The target was a STAS domain-containing protein from Iodobacter, possibly a single domain of it: MSLLLEHHNGQTLARLQGELTIFNVAEAQDDLLNLLNHDEVIIDLSEVSELDSCGAQLLAILQAEAINTGKSIALFTLDPAMKHTFQNLGVMVCSKLPTEAHHDGS

The starting binder was a nanobody, numbered sequentially along its chain: QVQLQESGGGLVQAGGSLRLSCAASGSTSSFFRMGWYRQAPGKQRELLASISDSGSPYYADSVKDRFTISRDNAKNTVYLQINSLKPEDTAVYYCNSALLLAGPYVEEYWGQGTQVTVSS

The two are predicted to dock like this:
Amino acid sequence: MSLLLEHHNGQTLARLQGELTIFNVAEAQDDLLNLLNHDEVIIDLSEVSELDSCGAQLLAILQAEAINTGKSIALFTLDPAMKHTFQNLGVMVCSKLPTEAHHDGS
Amino acid sequence: QVQLQESGGGLVQAGGSLRLSCAASGSTSSFFRMGWYRQAPGKQRELLASISDSGSPYYADSVKDRFTISRDNAKNTVYLQINSLKPEDTAVYYCNSALLLAGPYVEEYWGQGTQVTVSS
């Protein structure tokens, strides 16, 4: 598993590549936790070749820790099967596009 | 307004090849990811391949030996070369693109789809 940071439109994008599974979550944990050094990060899972329940749980823990420290980690995937894996594990994933809430004057 | 237009579908015999194209218009920003999906009647839509703005591809295992994704950032266009076509590749093929918005938000855009029909 590799992690590459990029900047797009002022946003930090973290690209994950390879597998995030029970066989490597311990090795991946420090790199993923370092993402909490940023106030806002989008994790791009588009090049993750395999994600199991252990990998999904690590991402859920990371997102929860961001919330607890006043930060934001959003997950992005194009793969419907990966979205289904998150749903089946009962893991909360924030990869949706927002509506135009600011236009509503709230 | 972002719009995606697919082309290159059609009827082809098994063993043949097609090159699908998808041109995006209406954005001054580069899409950080563009991709191809397909959906056969009665089946769920599946991701086939995607490619980053730096040219880094992803392929589903089912197609990675036969399909090649590429993109031309100057034209905001993504391509899918589909080789060694089989009747089970018959589906509507959809283009997708992803744009980063202000804040940690992604907006996805979809084309109308192009039919690929593979006869034996």
């Amino acid at each position: 598993m590799s992690l590459l940071l990029e900047h797009h439109n002022g946003q930090t994008l973290a690209r994950l590549q390879g597998e995030l599974t029970i066989f490597n979550v311990a090795e991946a944990q420090d790199d993923l936790l370092n993402l909490l050094n940023h106030d806002e990060v989008i994790i791009d899972l588009s090049e993750v070749s395999e994600l199991d329940s252990c990998g999904a749980q690590l991402l859920a823990i990371l997102q929860a820790e961001a919330i607890n420290t006043g930060k934001s980690i959003a997950l992005f995937t194009l793969d419907p099967a990966m979205k289904h894996t998150f749903q089946n594990l009962g893991v909360m994933v924030c990869s949706k596009l927002p509506t135009e809430a600011h236009h509503d004057g709230s | 307004q972002v719009q995606l237009q697919e082309s290159g579908g059609g009827l082809v015999q098994a063993g043949g090849s097609l090159r699908l194209s998808c041109a995006a218009s209406g954005s001054t920003s580069s899409f950080f990811r563009m991709g191809w999906y397909r959906q056969a009647p009665g089946k769920q839509r599946e991701l086939l391949a995607s490619i980053s703005d730096s040219g880094s591809p992803y392929y589903a295992d089912s197609v990675k030996d036969r399909f090649t994704i590429s993109r031309d950032n100057a034209k905001n266009t993504v391509y899918l070369q589909i080789n060694s076509l089989k009747p089970e590749d018959t589906a509507v093929y959809y283009c997708n693109s992803a744009l980063l918005l202000a804040g940690p938000y992604v907006e996805e855009y979809w084309g109308q789809g192009t039919q690929v029909t593979v006869s034996s």

All structures and outcomes here were computed, and no affinity was measured.

The first mutant, D53→N/S56→D in CDR2, was expected to reduce affinity relative to the starting design, which served as the reference. Binder D53 had formed a salt bridge with target R15 while lying near the like-charged E6, and N53 packed on target H8 instead. Binder S56 had hydrogen-bonded to target E47, whereas D56 packed on L4 and took over both the bridge to R15 and the proximity to E6. The pose shifted, and binder R33 left target S46 and E47 to pair with D44. Moving the acid may simply have relocated the charge conflict, although neither replacement was tested alone.

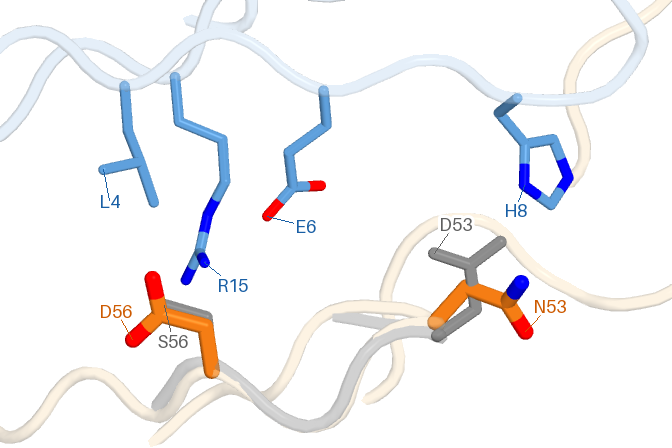
D53→N/S56→D near target L4, E6, H8 and R15, with the old binder laid onto the new pose, old side chains gray, new ones orange and target residues blue. Only one of the repeated predictions is pictured each time, with dashes for its possible hydrogen bonds; the text counts only contacts that most of the models share.

For R33→V/N96→K, the predicted effect was strongly negative. Binder R33, in CDR1, had packed on target S46 and E47 and formed a salt bridge with E47, despite the nearby positive charge of R15. Binder N96, in CDR3, had only grazed target L78. The mutant could not be placed on the target with confidence. Valine has neither the reach nor the charge of arginine, which offered one explanation, but the added lysine could also have been responsible.

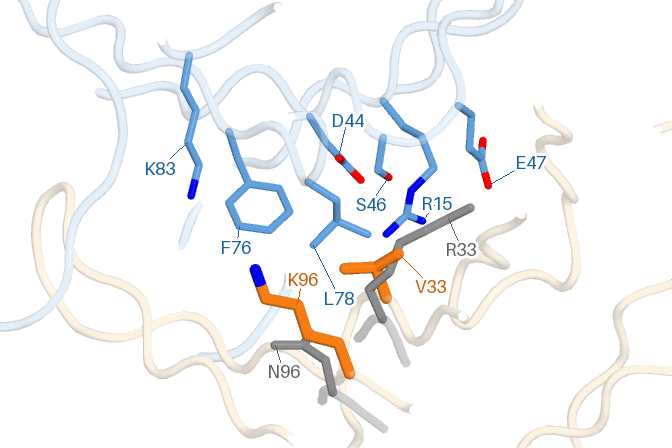
R33→V/N96→K, with target residues including R15, S46, E47 and L78.

The CDR2 pair D53→S/S54→L was expected to reduce affinity. Both original residues had engaged target R15, through a salt bridge and a hydrogen bond respectively. In a shifted pose, binder S53 merely brushed target H8, while L54 lay against E6, an acid to which leucine can offer no hydrogen bond. Binder R33 again lost its packing on target S46 and E47. The loop seemed to have given up polar partners for little in return.

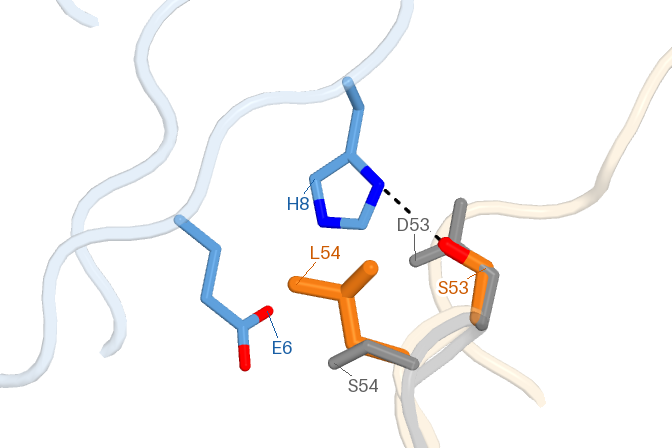
D53→S/S54→L beside target E6 and H8, with the old binder laid onto the new pose.

Y58→A/P104→A left predicted affinity about the same, so the reference was kept. In CDR2, binder Y58 had rested on target S46 and E47, and alanine retained the contact with E47. In CDR3, binder A104 packed on target I42 as proline had, and added a backbone hydrogen bond to Q11. Either both rings were dispensable in this pose, or a small loss and a small gain cancelled.

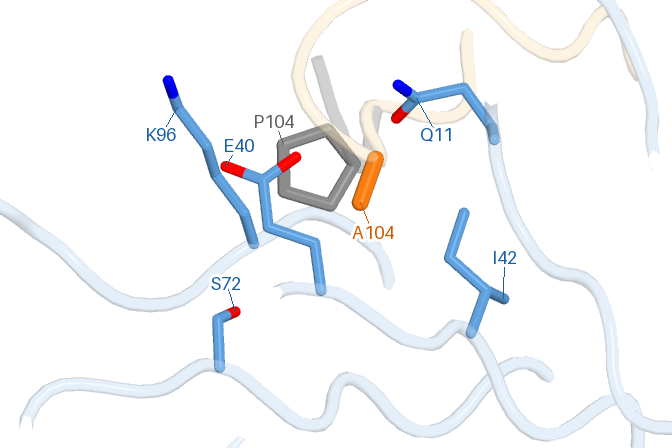
P104→A, with target residues including Q11 and I42.

The single replacement E108→Y in CDR3 was expected to reduce affinity sharply. Binder E108 had packed against target F76, and an aromatic neighbour might seem a natural match for that ring. Yet no reliable pose emerged with tyrosine. Its bulky, rigid side chain may have fitted poorly where binder F32, A98 and V106 already surrounded F76, though without a pose this remained an inference.

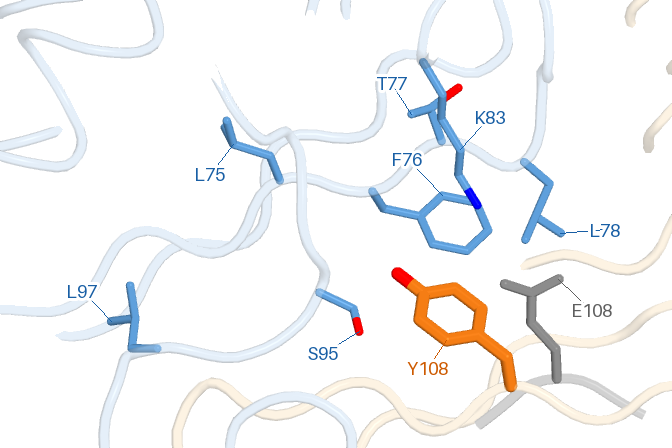
E108→Y, with target residues including F76, L78 and S95.

Next door, E107→D had an essentially neutral predicted effect and was not adopted. Binder E107 had made only glancing contact with target L97, and the shorter acid made an equally faint one with K96. Elsewhere, binder Y58 lost its packing on target S46, and P104 its packing on I42. Preserving the charge at a peripheral position apparently changed little that mattered.

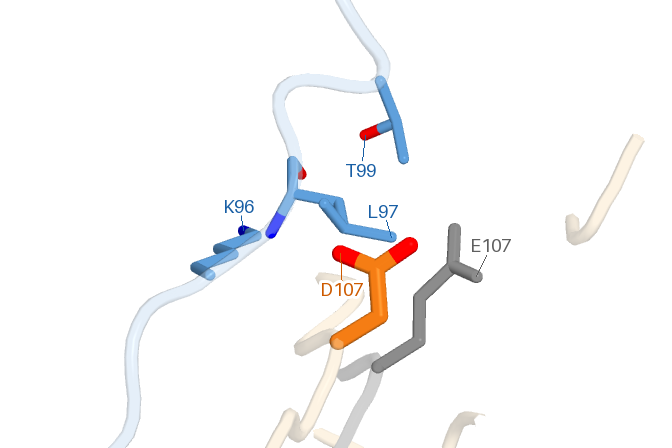
E107→D beside target K96, L97 and T99.

Y105→T, also in CDR3, made no appreciable difference to expected affinity. The binder's tyrosine had lain against target P98, a common pairing of rings, whereas threonine scarcely reached C94. Binder E108 gained a hydrogen bond to target S95, and G103 lost its backbone hydrogen bond to Q11. The contact with P98 therefore appeared replaceable, and the reference stood.

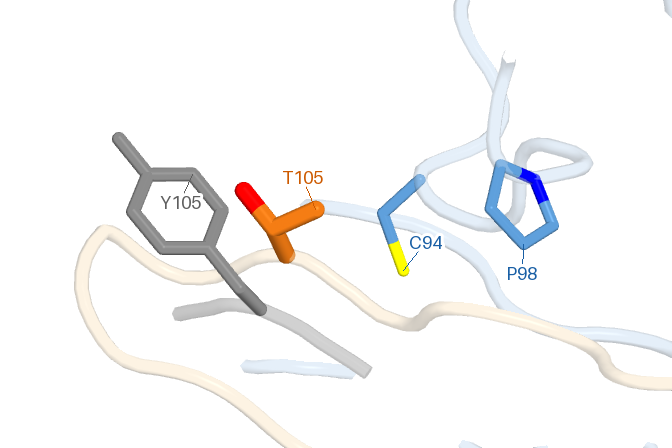
Y105→T with target C94 and P98.

With F32→H in CDR1, the predicted effect was severely negative. Binder F32 had packed on L13 and F76, hydrophobic residues on the target's strands, and the histidine mutant yielded no dependable pose. Histidine keeps a flat ring but is smaller and more polar, and burying its nitrogens without partners is costly. Because this replacement came alone, it was good evidence that the patch favored a nonpolar side chain.

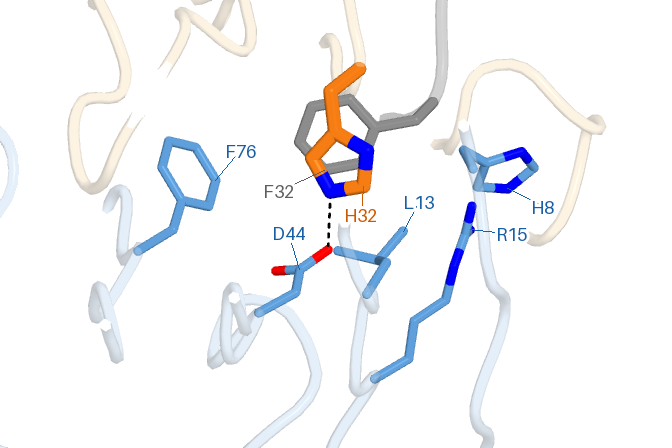
F32→H, with target residues including H8, L13 and F76.

S52→T/V106→Y was expected to reduce affinity substantially. In CDR2, binder S52 had hydrogen-bonded to target R15, while threonine only packed on it. In CDR3, Y106 kept valine's contact with target F76, extended to C94, S95 and K96, and made backbone hydrogen bonds with S95 and L97. However, framework residue Y37 of the binder lost its hydrogen bond to the backbone of target L78 and its packing on L78 and P80. The gains along CDR3 may have come at the expense of fit elsewhere, but the cost could not be assigned to either replacement.

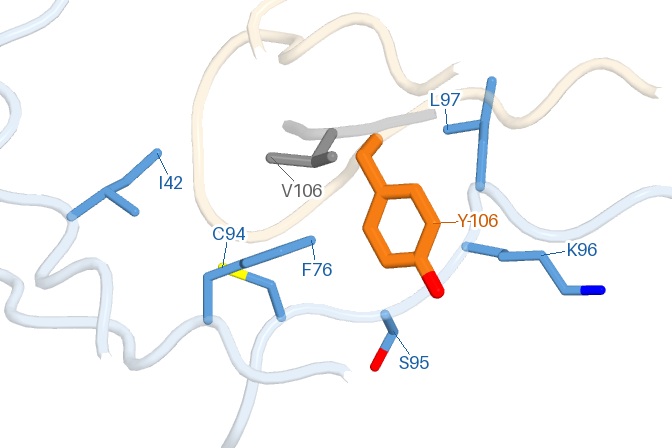
V106→Y, with target residues including F76, C94, S95 and L97.

The CDR3 mutant L101→F/Y105→M was predicted to bind about as well as the reference, which remained the starting design. Binder residue 101 only skimmed target Q11, whether leucine or phenylalanine. M105 gave up the tyrosine's contact with target P98 and found no stable partner. As with threonine there, binder E108 gained a hydrogen bond to target S95 and G103 lost its bond to Q11. Neither side chain seemed to carry much of this interface.

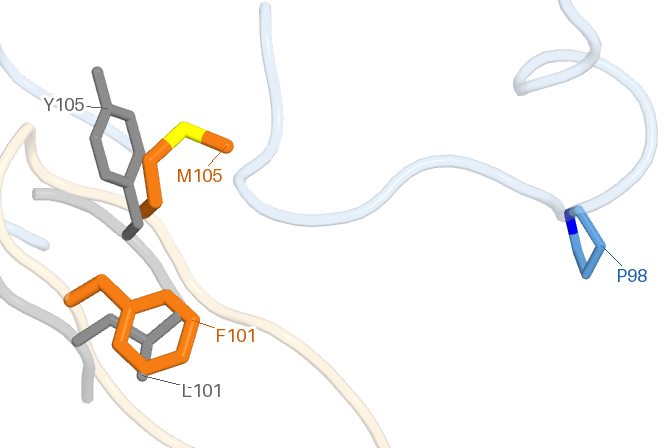
L101→F/Y105→M, with target P98.

P104→L in CDR3 was expected to enhance affinity, and this mutant became the reference. Proline had packed on target I42, whereas leucine spread across E40, V41, S72 and A74 and made a backbone hydrogen bond to Q11. Binder Y105 lost its contact with target P98. Alanine at 104 had made the same hydrogen bond in a mutant with no net gain, so the benefit more probably came from leucine's wider coverage of the strands.

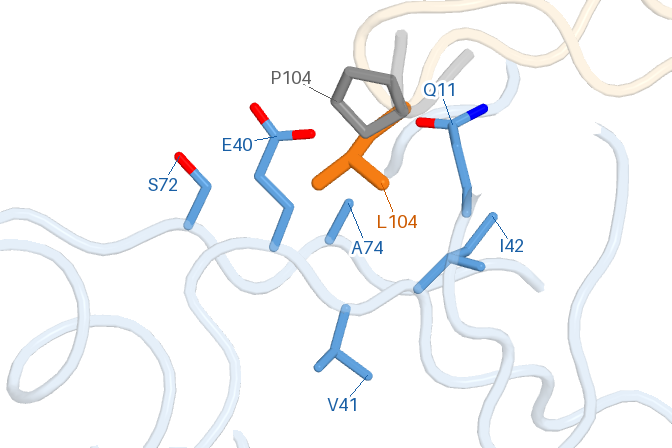
P104→L, with target Q11, E40, V41, I42, S72 and A74.

On that background, S52→Y/L104→V had a positive predicted effect and took over as the reference. Binder S52 had by then been only loosely touching target R15 and E47. Tyrosine packed on E6 and R15 and hydrogen-bonded to D44, using both its ring and its hydroxyl. Binder V104 kept only target A74 from leucine's contacts. The pose shifted, with binder F32 gaining target H8, framework L47 reaching E47, and R33 exchanging its salt bridge to E47 for one to D44, away from the like-charged R15. The new tyrosine contacts suggested a source for the gain, but the two replacements were not separated.

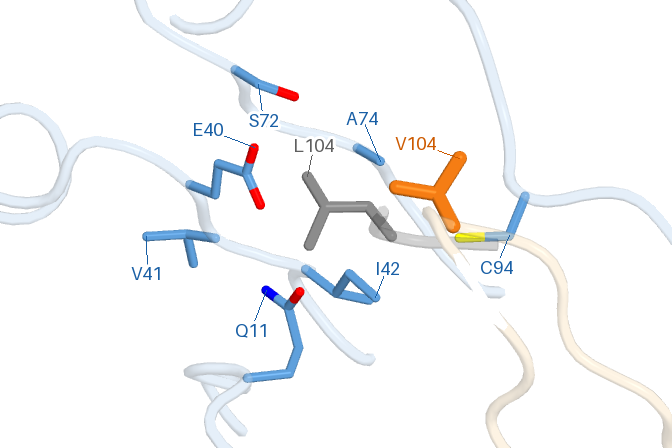
L104→V, with target residues including Q11, E40, I42 and A74.

G103→F/E108→L, both in CDR3, was expected to enhance affinity further and was carried forward as the reference. Binder G103 had hardly reached target Q11, while phenylalanine covered E40, I42, S72, I73 and A74, much of the surface that L104 had once occupied. Binder V104 moved from target A74 to M92 and formed a backbone hydrogen bond with S95. At binder position 108, glutamate had lain against target L78 and K96, and leucine packed on F76 and L78. Binder Y52 also gained target L13. Both replacements put nonpolar side chains against nonpolar groups, so either or both may have helped, with leucine perhaps fitting beside F76 more easily than the earlier tyrosine.

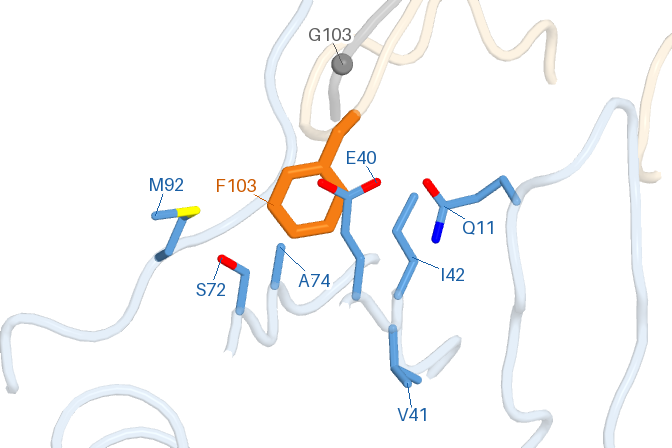
G103→F, with target residues including E40, I42, S72 and A74.

The predicted effect of D53→P/Y58→H in CDR2 was strongly negative. In the reference, binder D53 packed on target H8 and hydrogen-bonded to it, while Y58 rested on Q17 and E47. The mutant had no trustworthy pose. Proline removes the carboxylate and constrains the backbone, and histidine offers less surface than tyrosine. Every mutant lacking D53 had been predicted to bind less well, but each carried a second replacement, and the earlier tolerance of A58 belonged to a different pose.

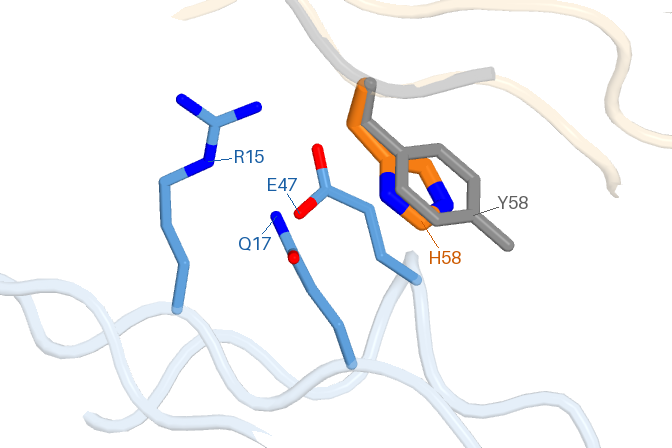
Y58→H near target R15, Q17 and E47, with the mutant laid onto the earlier design's pose.

Y52→F/L108→S was expected to reduce affinity greatly. Binder Y52 had packed on target E6, L13 and R15 and hydrogen-bonded to D44, and L108 had covered F76 and L78. No convincing pose was found after the change. Phenylalanine lacks the hydroxyl suited to D44, and serine is too small and polar to cover a hydrophobic patch well. Either loss might have been sufficient.

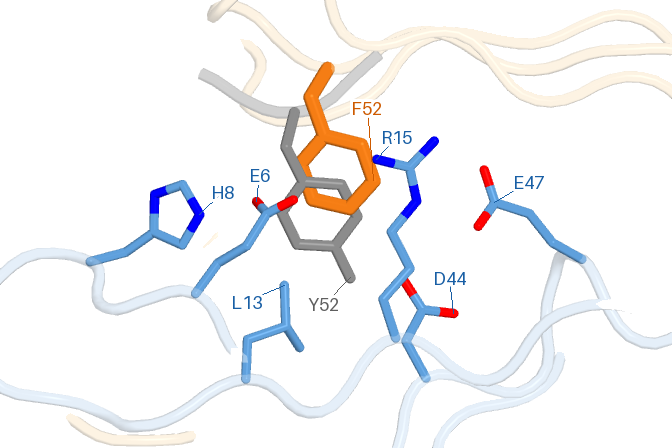
Y52→F, with target residues including E6, L13, R15 and D44.

For V104→L/V106→P in CDR3, predicted affinity fell steeply. Both of the binder's valines had made backbone hydrogen bonds with target S95, and both bonds disappeared. L104 left target M92 for E40 and I42, while binder F103 lost I42 and S72. P106 kept target F76 and C94 and added I42, but proline has no amide hydrogen to donate. Leucine at 104 had been favorable beside G103, so here it may have competed with F103, or the proline may have disrupted the loop's pairing with the target.

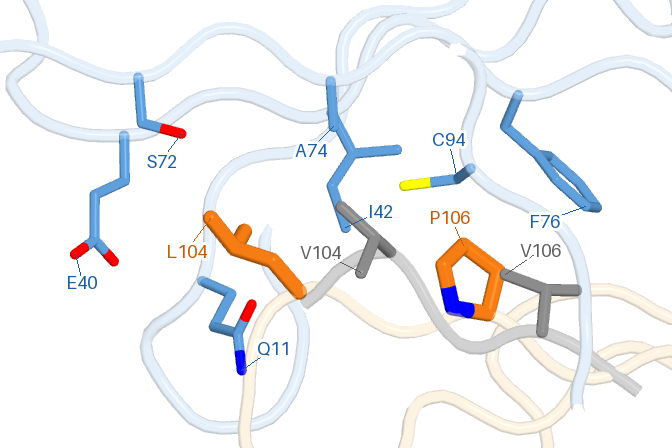
V104→L/V106→P, with target residues including E40, I42, F76 and C94.

The best design overall was thus the reference established by G103→F/E108→L. It differed from the start by S52→Y/G103→F/P104→V/E108→L, had a confidently modelled interface, and was expected to bind far more strongly.

Its sequence was: QVQLQESGGGLVQAGGSLRLSCAASGSTSSFFRMGWYRQAPGKQRELLASIYDSGSPYYADSVKDRFTISRDNAKNTVYLQINSLKPEDTAVYYCNSALLLAFVYVELYWGQGTQVTVSS

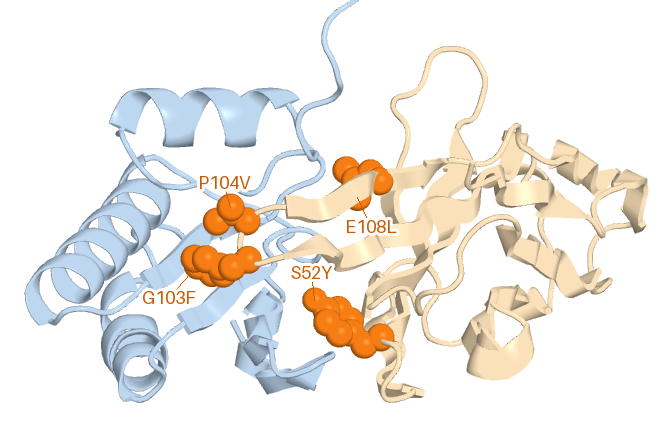
The whole final complex, with the target pale blue, the binder pale orange and side chains that differ from the start as orange spheres.

Taken together, the predictions favored nonpolar coverage of the target's strands and the adjoining loop. Binder F32 sat on target L13 and F76, a large hydrophobic residue at 103 covered the surface around I42 and A74, and leucine at 108 lay on F76 and L78. Valines at binder positions 104 and 106 packed on target M92, F76 and C94 while pairing their backbones with S95. The target's charged side called for polar partners, with binder Y52 and R33 engaging D44, and D53 engaging H8. Binder positions 101, 105 and 107 were tolerant, at least in the starting pose.

The clearest things to avoid were histidine at binder position 32 and tyrosine at 108, each unfavorable in the predictions on its own. Paired replacements argued more tentatively against removing R33, D53 or the hydroxyl of Y52, against serine at 108, against tyrosine or proline at 106, and against leucine at 104 once F103 was in place.